The target is a DUF3486 family protein from Pseudomonadota, possibly just one domain of it: MTDAIQQIVDNAPQTQQPEKAKPTPIGRLAFAEVDKALSECEKTIKTHSDTVKSKLAVNAAIPGNVLRELSRANAQKAKLVMRRIGLLMESGDQAALDMIDKLVKLKIAK

The starting design was a 71-residue minibinder: MSIRELFNLFIEVLELADDNPDKEKEAFEIKNDMLEAIREVFGSGDREKFEKIMEEIEERLEDLRREVRRQ

The site was a helical surface where the target's M82, I85, M89, L97, I100, L103 and V104 lay among charged residues, including K79, E90, D101, K105 and K107. The binder met it with its first two helices. All structures, and all calls on whether binding rose, fell or held, were computed rather than measured.

## Variant 1: E15D

E15D shortened a glutamate in the binder's first helix that rested against target K79. Predicted binding was inferior to the starting design's. The model could not place the variant reliably, leaving the cause open, though aspartate has less reach and suits helices less well.

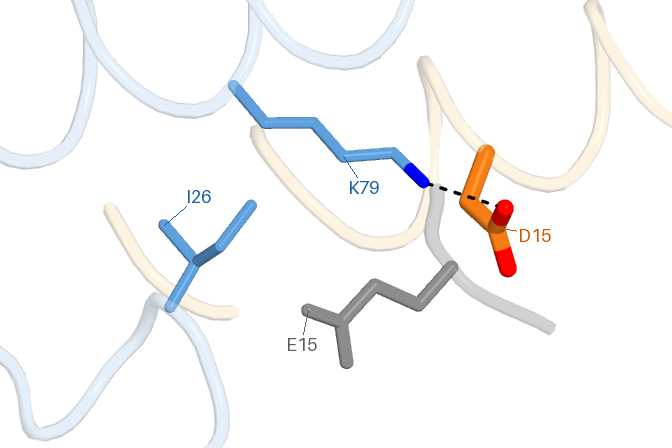
E15D near target I26 and K79, with the old side chain gray, the new one orange and target residues blue. Throughout, dashed lines are the polar contacts of just the one model drawn; a bond that most other predictions lack is treated as absent in the text.

## Variant 2: R39F

R39F replaced a second-helix arginine that lay against target V104 and formed a salt bridge with D101. Predicted binding went down. No dependable pose emerged, but phenylalanine cannot pair with an acid, so losing that bridge was a plausible cause.

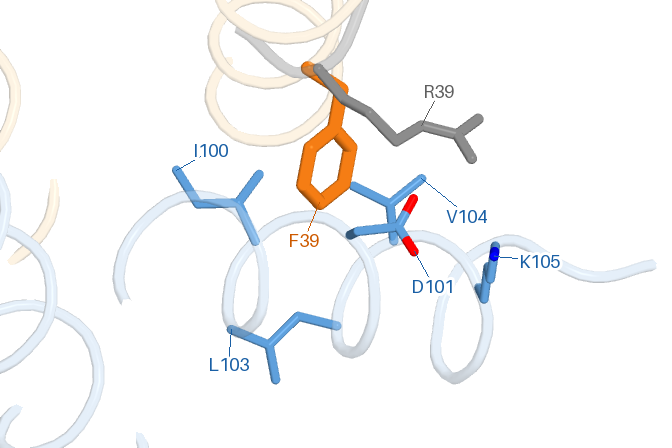
R39F laid onto the earlier design's pose, near target D101, V104 and K105.

## Variant 3: N32D

N32D put a negative charge on a second-helix residue touching target K107. The variant was a stronger predicted binder and became the best design so far. D32 kept the contact and added a salt bridge to K107, probably helping by supplying a complementary charge at almost the same size. Binder R39 also settled against the like-charged target K105.

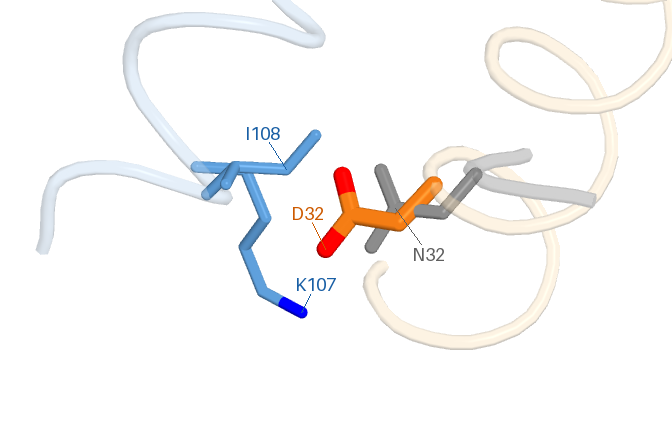
N32D beside target K107 and I108.

## Variant 4: F28Y

F28Y added a hydroxyl to a second-helix ring that sat on target A75 and A78. The modelled interaction suffered. Y28 retained only A78, and binder R39 lost packing against D101 and K105. Alanine side chains offer a hydroxyl no partner, which may explain the preference for phenylalanine.

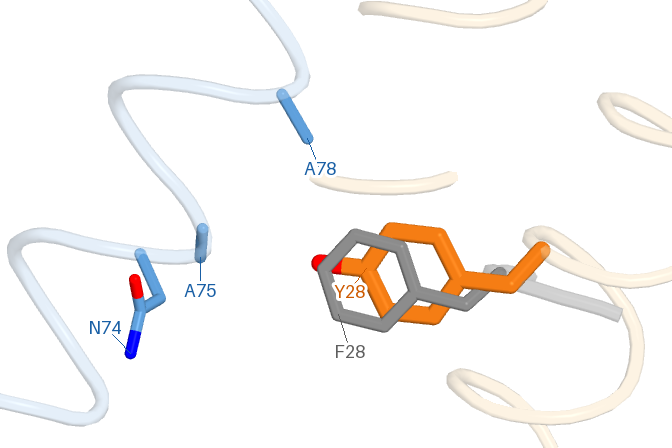
F28Y near target N74, A75 and A78.

## Variant 5: R4S

R4S trimmed a first-helix arginine that touched target E90 and formed a salt bridge with it. Predicted binding was far superior to that of the best design so far, and the mutation was kept. S4 stayed against E90, now with a hydrogen bond. A small polar residue may have let the helix sit more comfortably than the long, flexible arginine did.

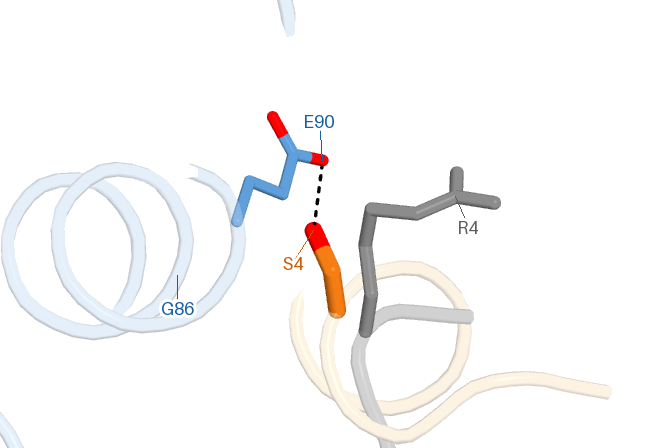
R4S beside target G86 and E90.

## Variant 6: I11V/R39F

I11V shrank a first-helix residue contacting target I26, K79, M82 and R83, while R39F removed the arginine paired with D101 and lying by V104 and K105. Computed binding fell sharply. The variant's placement was uncertain. R39F had already hurt alone, and valine's share could not be separated out.

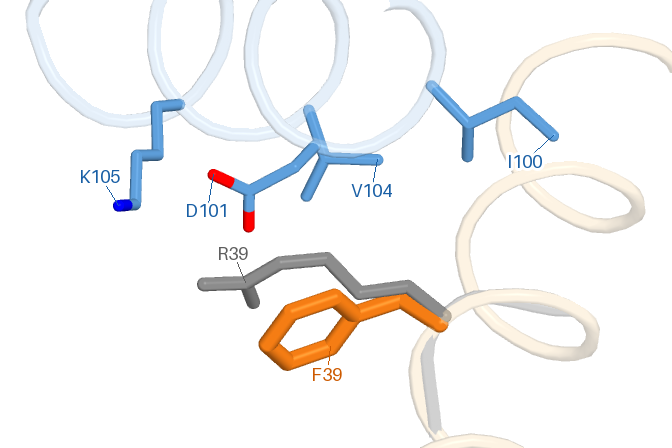
R39F laid onto the earlier design's pose, near target I100, D101, V104 and K105.

## Variant 7: L14R/E15W

L14R/E15W changed first-helix neighbours that both touched target K79, with L14 also reaching A75. This was a much weaker predicted binder. No trustworthy pose was found. Adding a positive charge and removing a negative one beside a lysine could have been unfavorable, as could the extra bulk.

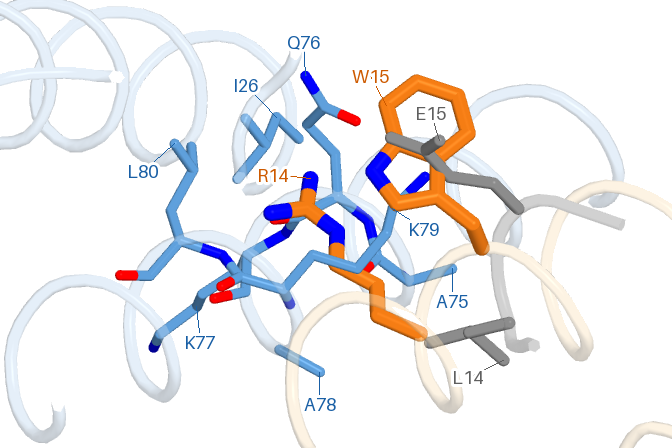
L14R/E15W laid onto the earlier design's pose, near target I26, A75, A78 and K79.

## Variant 8: G43P

G43P altered a glycine in the loop after the binder's second helix, with no lasting target contact. The predicted interaction suffered badly. P43 made no lasting contact either, but a distant salt bridge between binder D19 and target R72 disappeared. Proline cannot adopt many of glycine's backbone angles, so an indirect effect through the loop's shape seemed plausible.

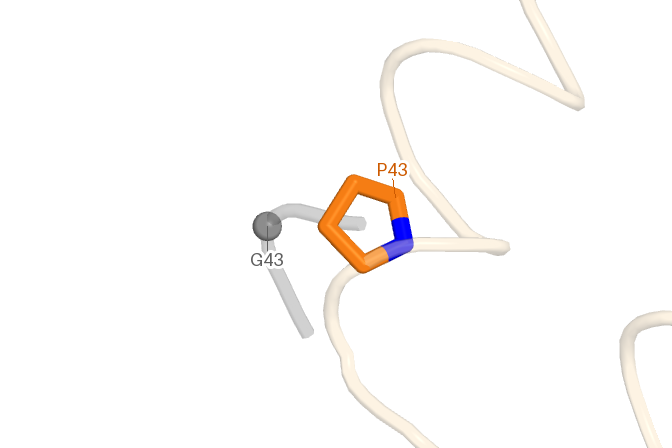
G43P with the old binder laid onto the new pose and no target residue close enough to draw.

## Variant 9: V41I/F42Y

V41I enlarged a second-helix residue that did not engage the target, and F42Y added a hydroxyl to the adjacent loop residue, which touched target L97. Predicted binding surpassed the best design so far, and both mutations were carried forward. Y42 covered M89 as well as L97, while I41 stayed out of the interface. Broader hydrophobic contact may have helped, but neither mutation was tested alone.

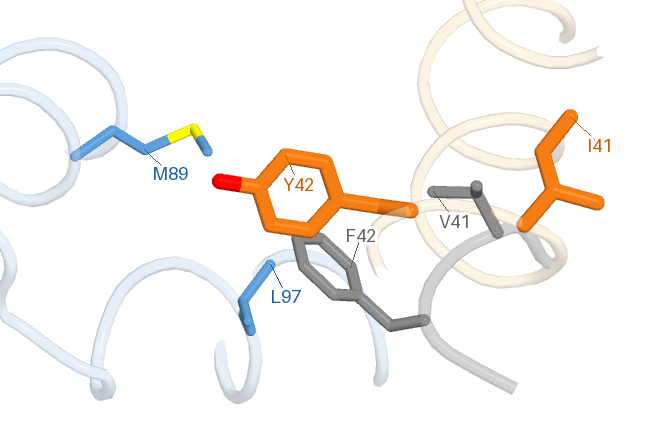
V41I/F42Y near target M89 and L97.

## Variant 10: R39F

R39F was tried on the updated design, where the arginine contacted target V104 and K105 and bridged to D101. Computed binding dropped steeply. Again the model settled on no reliable arrangement. Pairing with D101 apparently mattered more than any repulsion from K105.

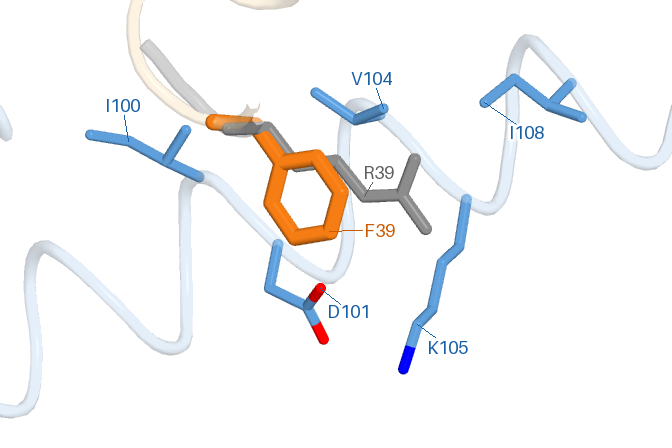
R39F among target I100, D101, V104, K105 and I108.

## Variant 11: E15D

E15D again shortened the glutamate resting on target K79. The variant was predicted to bind much more weakly than the best design so far. D15 kept the contact and even formed a salt bridge with K79, but binder I11 lost M82. The shorter side chain may have shifted the helix, though the contacts did not fully explain so large a drop.

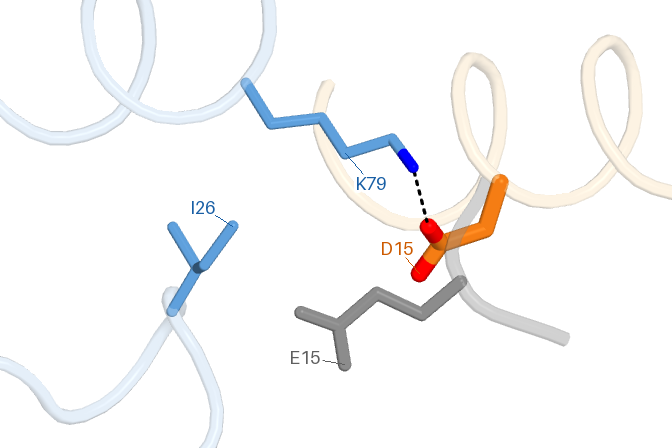
E15D near target I26 and K79.

## Variant 12: L35R

L35R introduced a charge where a second-helix leucine nestled among target M82, I100 and L103. The modelled interaction deteriorated greatly. The complex could not be predicted with confidence, but burying arginine among these nonpolar side chains would probably be costly.

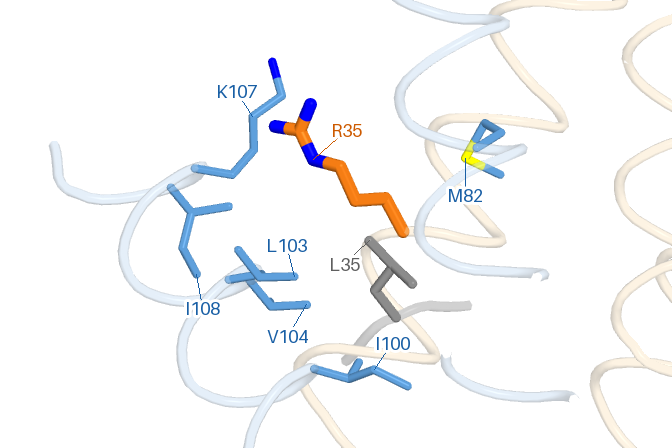
L35R among target M82, I100, L103, V104 and K107.

## Variant 13: L14M

L14M swapped the first-helix leucine touching target K79 for a longer, more flexible side chain. Predicted binding was far inferior to that of the best design so far. M14 reached A78, K79 and M82, binder F7 gained I100, and binder D18 formed a salt bridge with K79. However, the binder's S4, I11 and F28 lost G86, M82 and A78, respectively. Methionine may have displaced its neighbours from their packing.

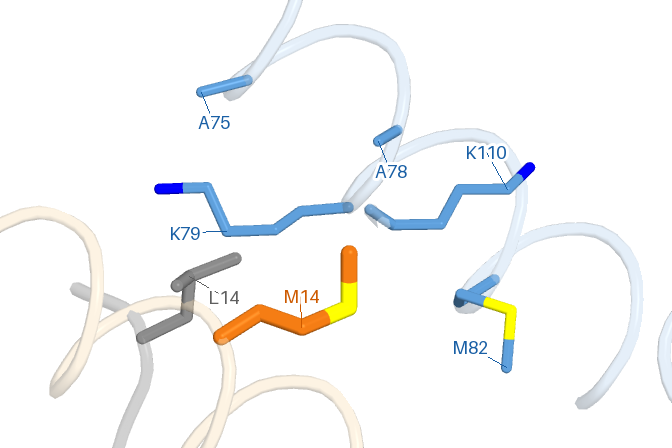
L14M near target A75, A78, K79 and M82.

## Variant 14: F28Y

F28Y was revisited with the ring now resting on target A78. Computed binding declined. Y28 only grazed A75 and A78, again suggesting that the more polar ring fitted this alanine patch poorly.

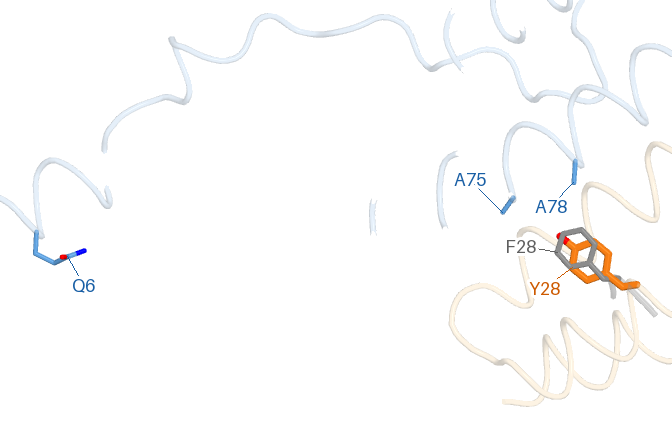
F28Y near target Q6, A75 and A78.

## Variant 15: K31R/I38V

K31R/I38V changed second-helix residues touching target M82 and I100, respectively. The result was a weaker predicted binder than the best design so far. Both contacts persisted, and binder N8 gained a hydrogen bond to the backbone of target G27. The contacts did not explain the decline, and neither mutation could be singled out.

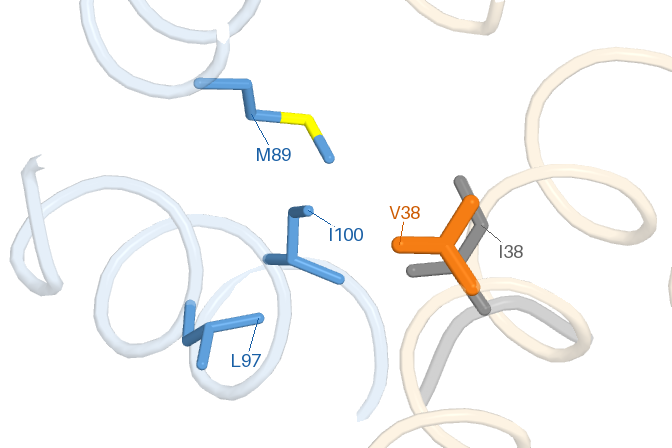
I38V near target M89, L97 and I100.

## Variant 16: M54K

M54K placed a charge in the binder's third helix, at a position with no persistent target contact. The predicted interaction was essentially unaffected, and the mutation was not kept. K54 also stayed clear of the target. Elsewhere, binder N8, L14 and D18 gained contacts, while S4 lost G86 and E90 and I11 lost M82. Such shifts alone were evidently an unreliable guide to the outcome.

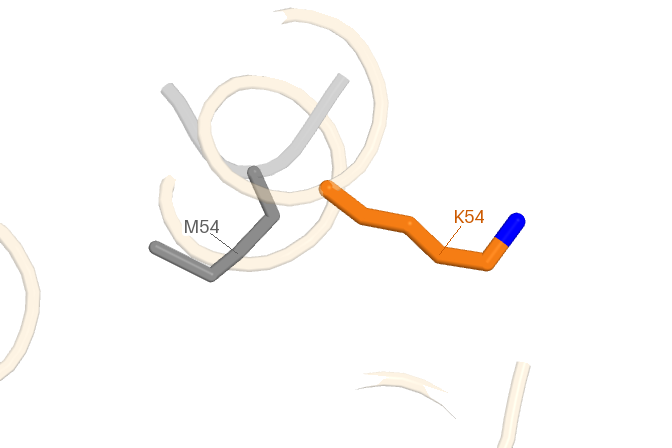
M54K with the old binder laid onto the new pose and no target residue close enough to draw.

## What this target wants

The best design overall carried R4S/N32D/V41I/F42Y. It had a confidently modelled interface and far better predicted binding than the start: MSISELFNLFIEVLELADDNPDKEKEAFEIKDDMLEAIREIYGSGDREKFEKIMEEIEERLEDLRREVRRQ

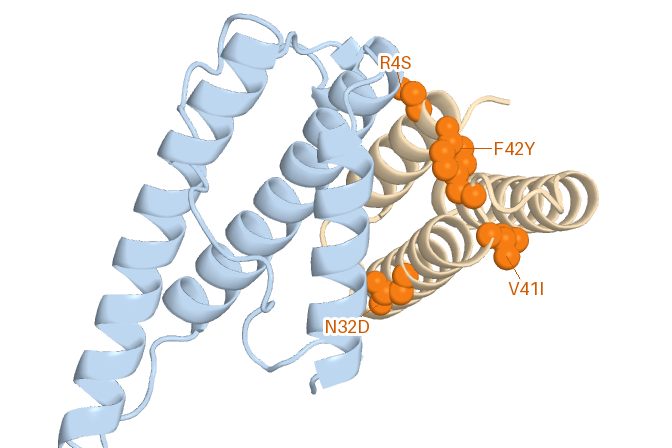
The final complex, with the target pale blue, the binder pale orange and the changed side chains as orange spheres.

The predictions favored a hydrophobic centre around target M82, covered by binder F7, F10, I11 and L35 along with K31. Binder I3, I38 and Y42 extended that cover over target M89, I100 and L97. Among these positions, only 35 was changed alone, and it strongly preferred leucine to arginine. Nearby, leucine was favored over methionine at 14, and phenylalanine over tyrosine at 28.

Around that centre, the predictions favored specific polar partners on the binder: a small serine at 4 for target E90, aspartate at 32 for K107, arginine at 39 for D101, and glutamate rather than aspartate at 15 for K79. They argued against burying a charge, removing the D101 partner or putting proline at loop position 43. Extra contacts or salt bridges did not guarantee better predicted binding.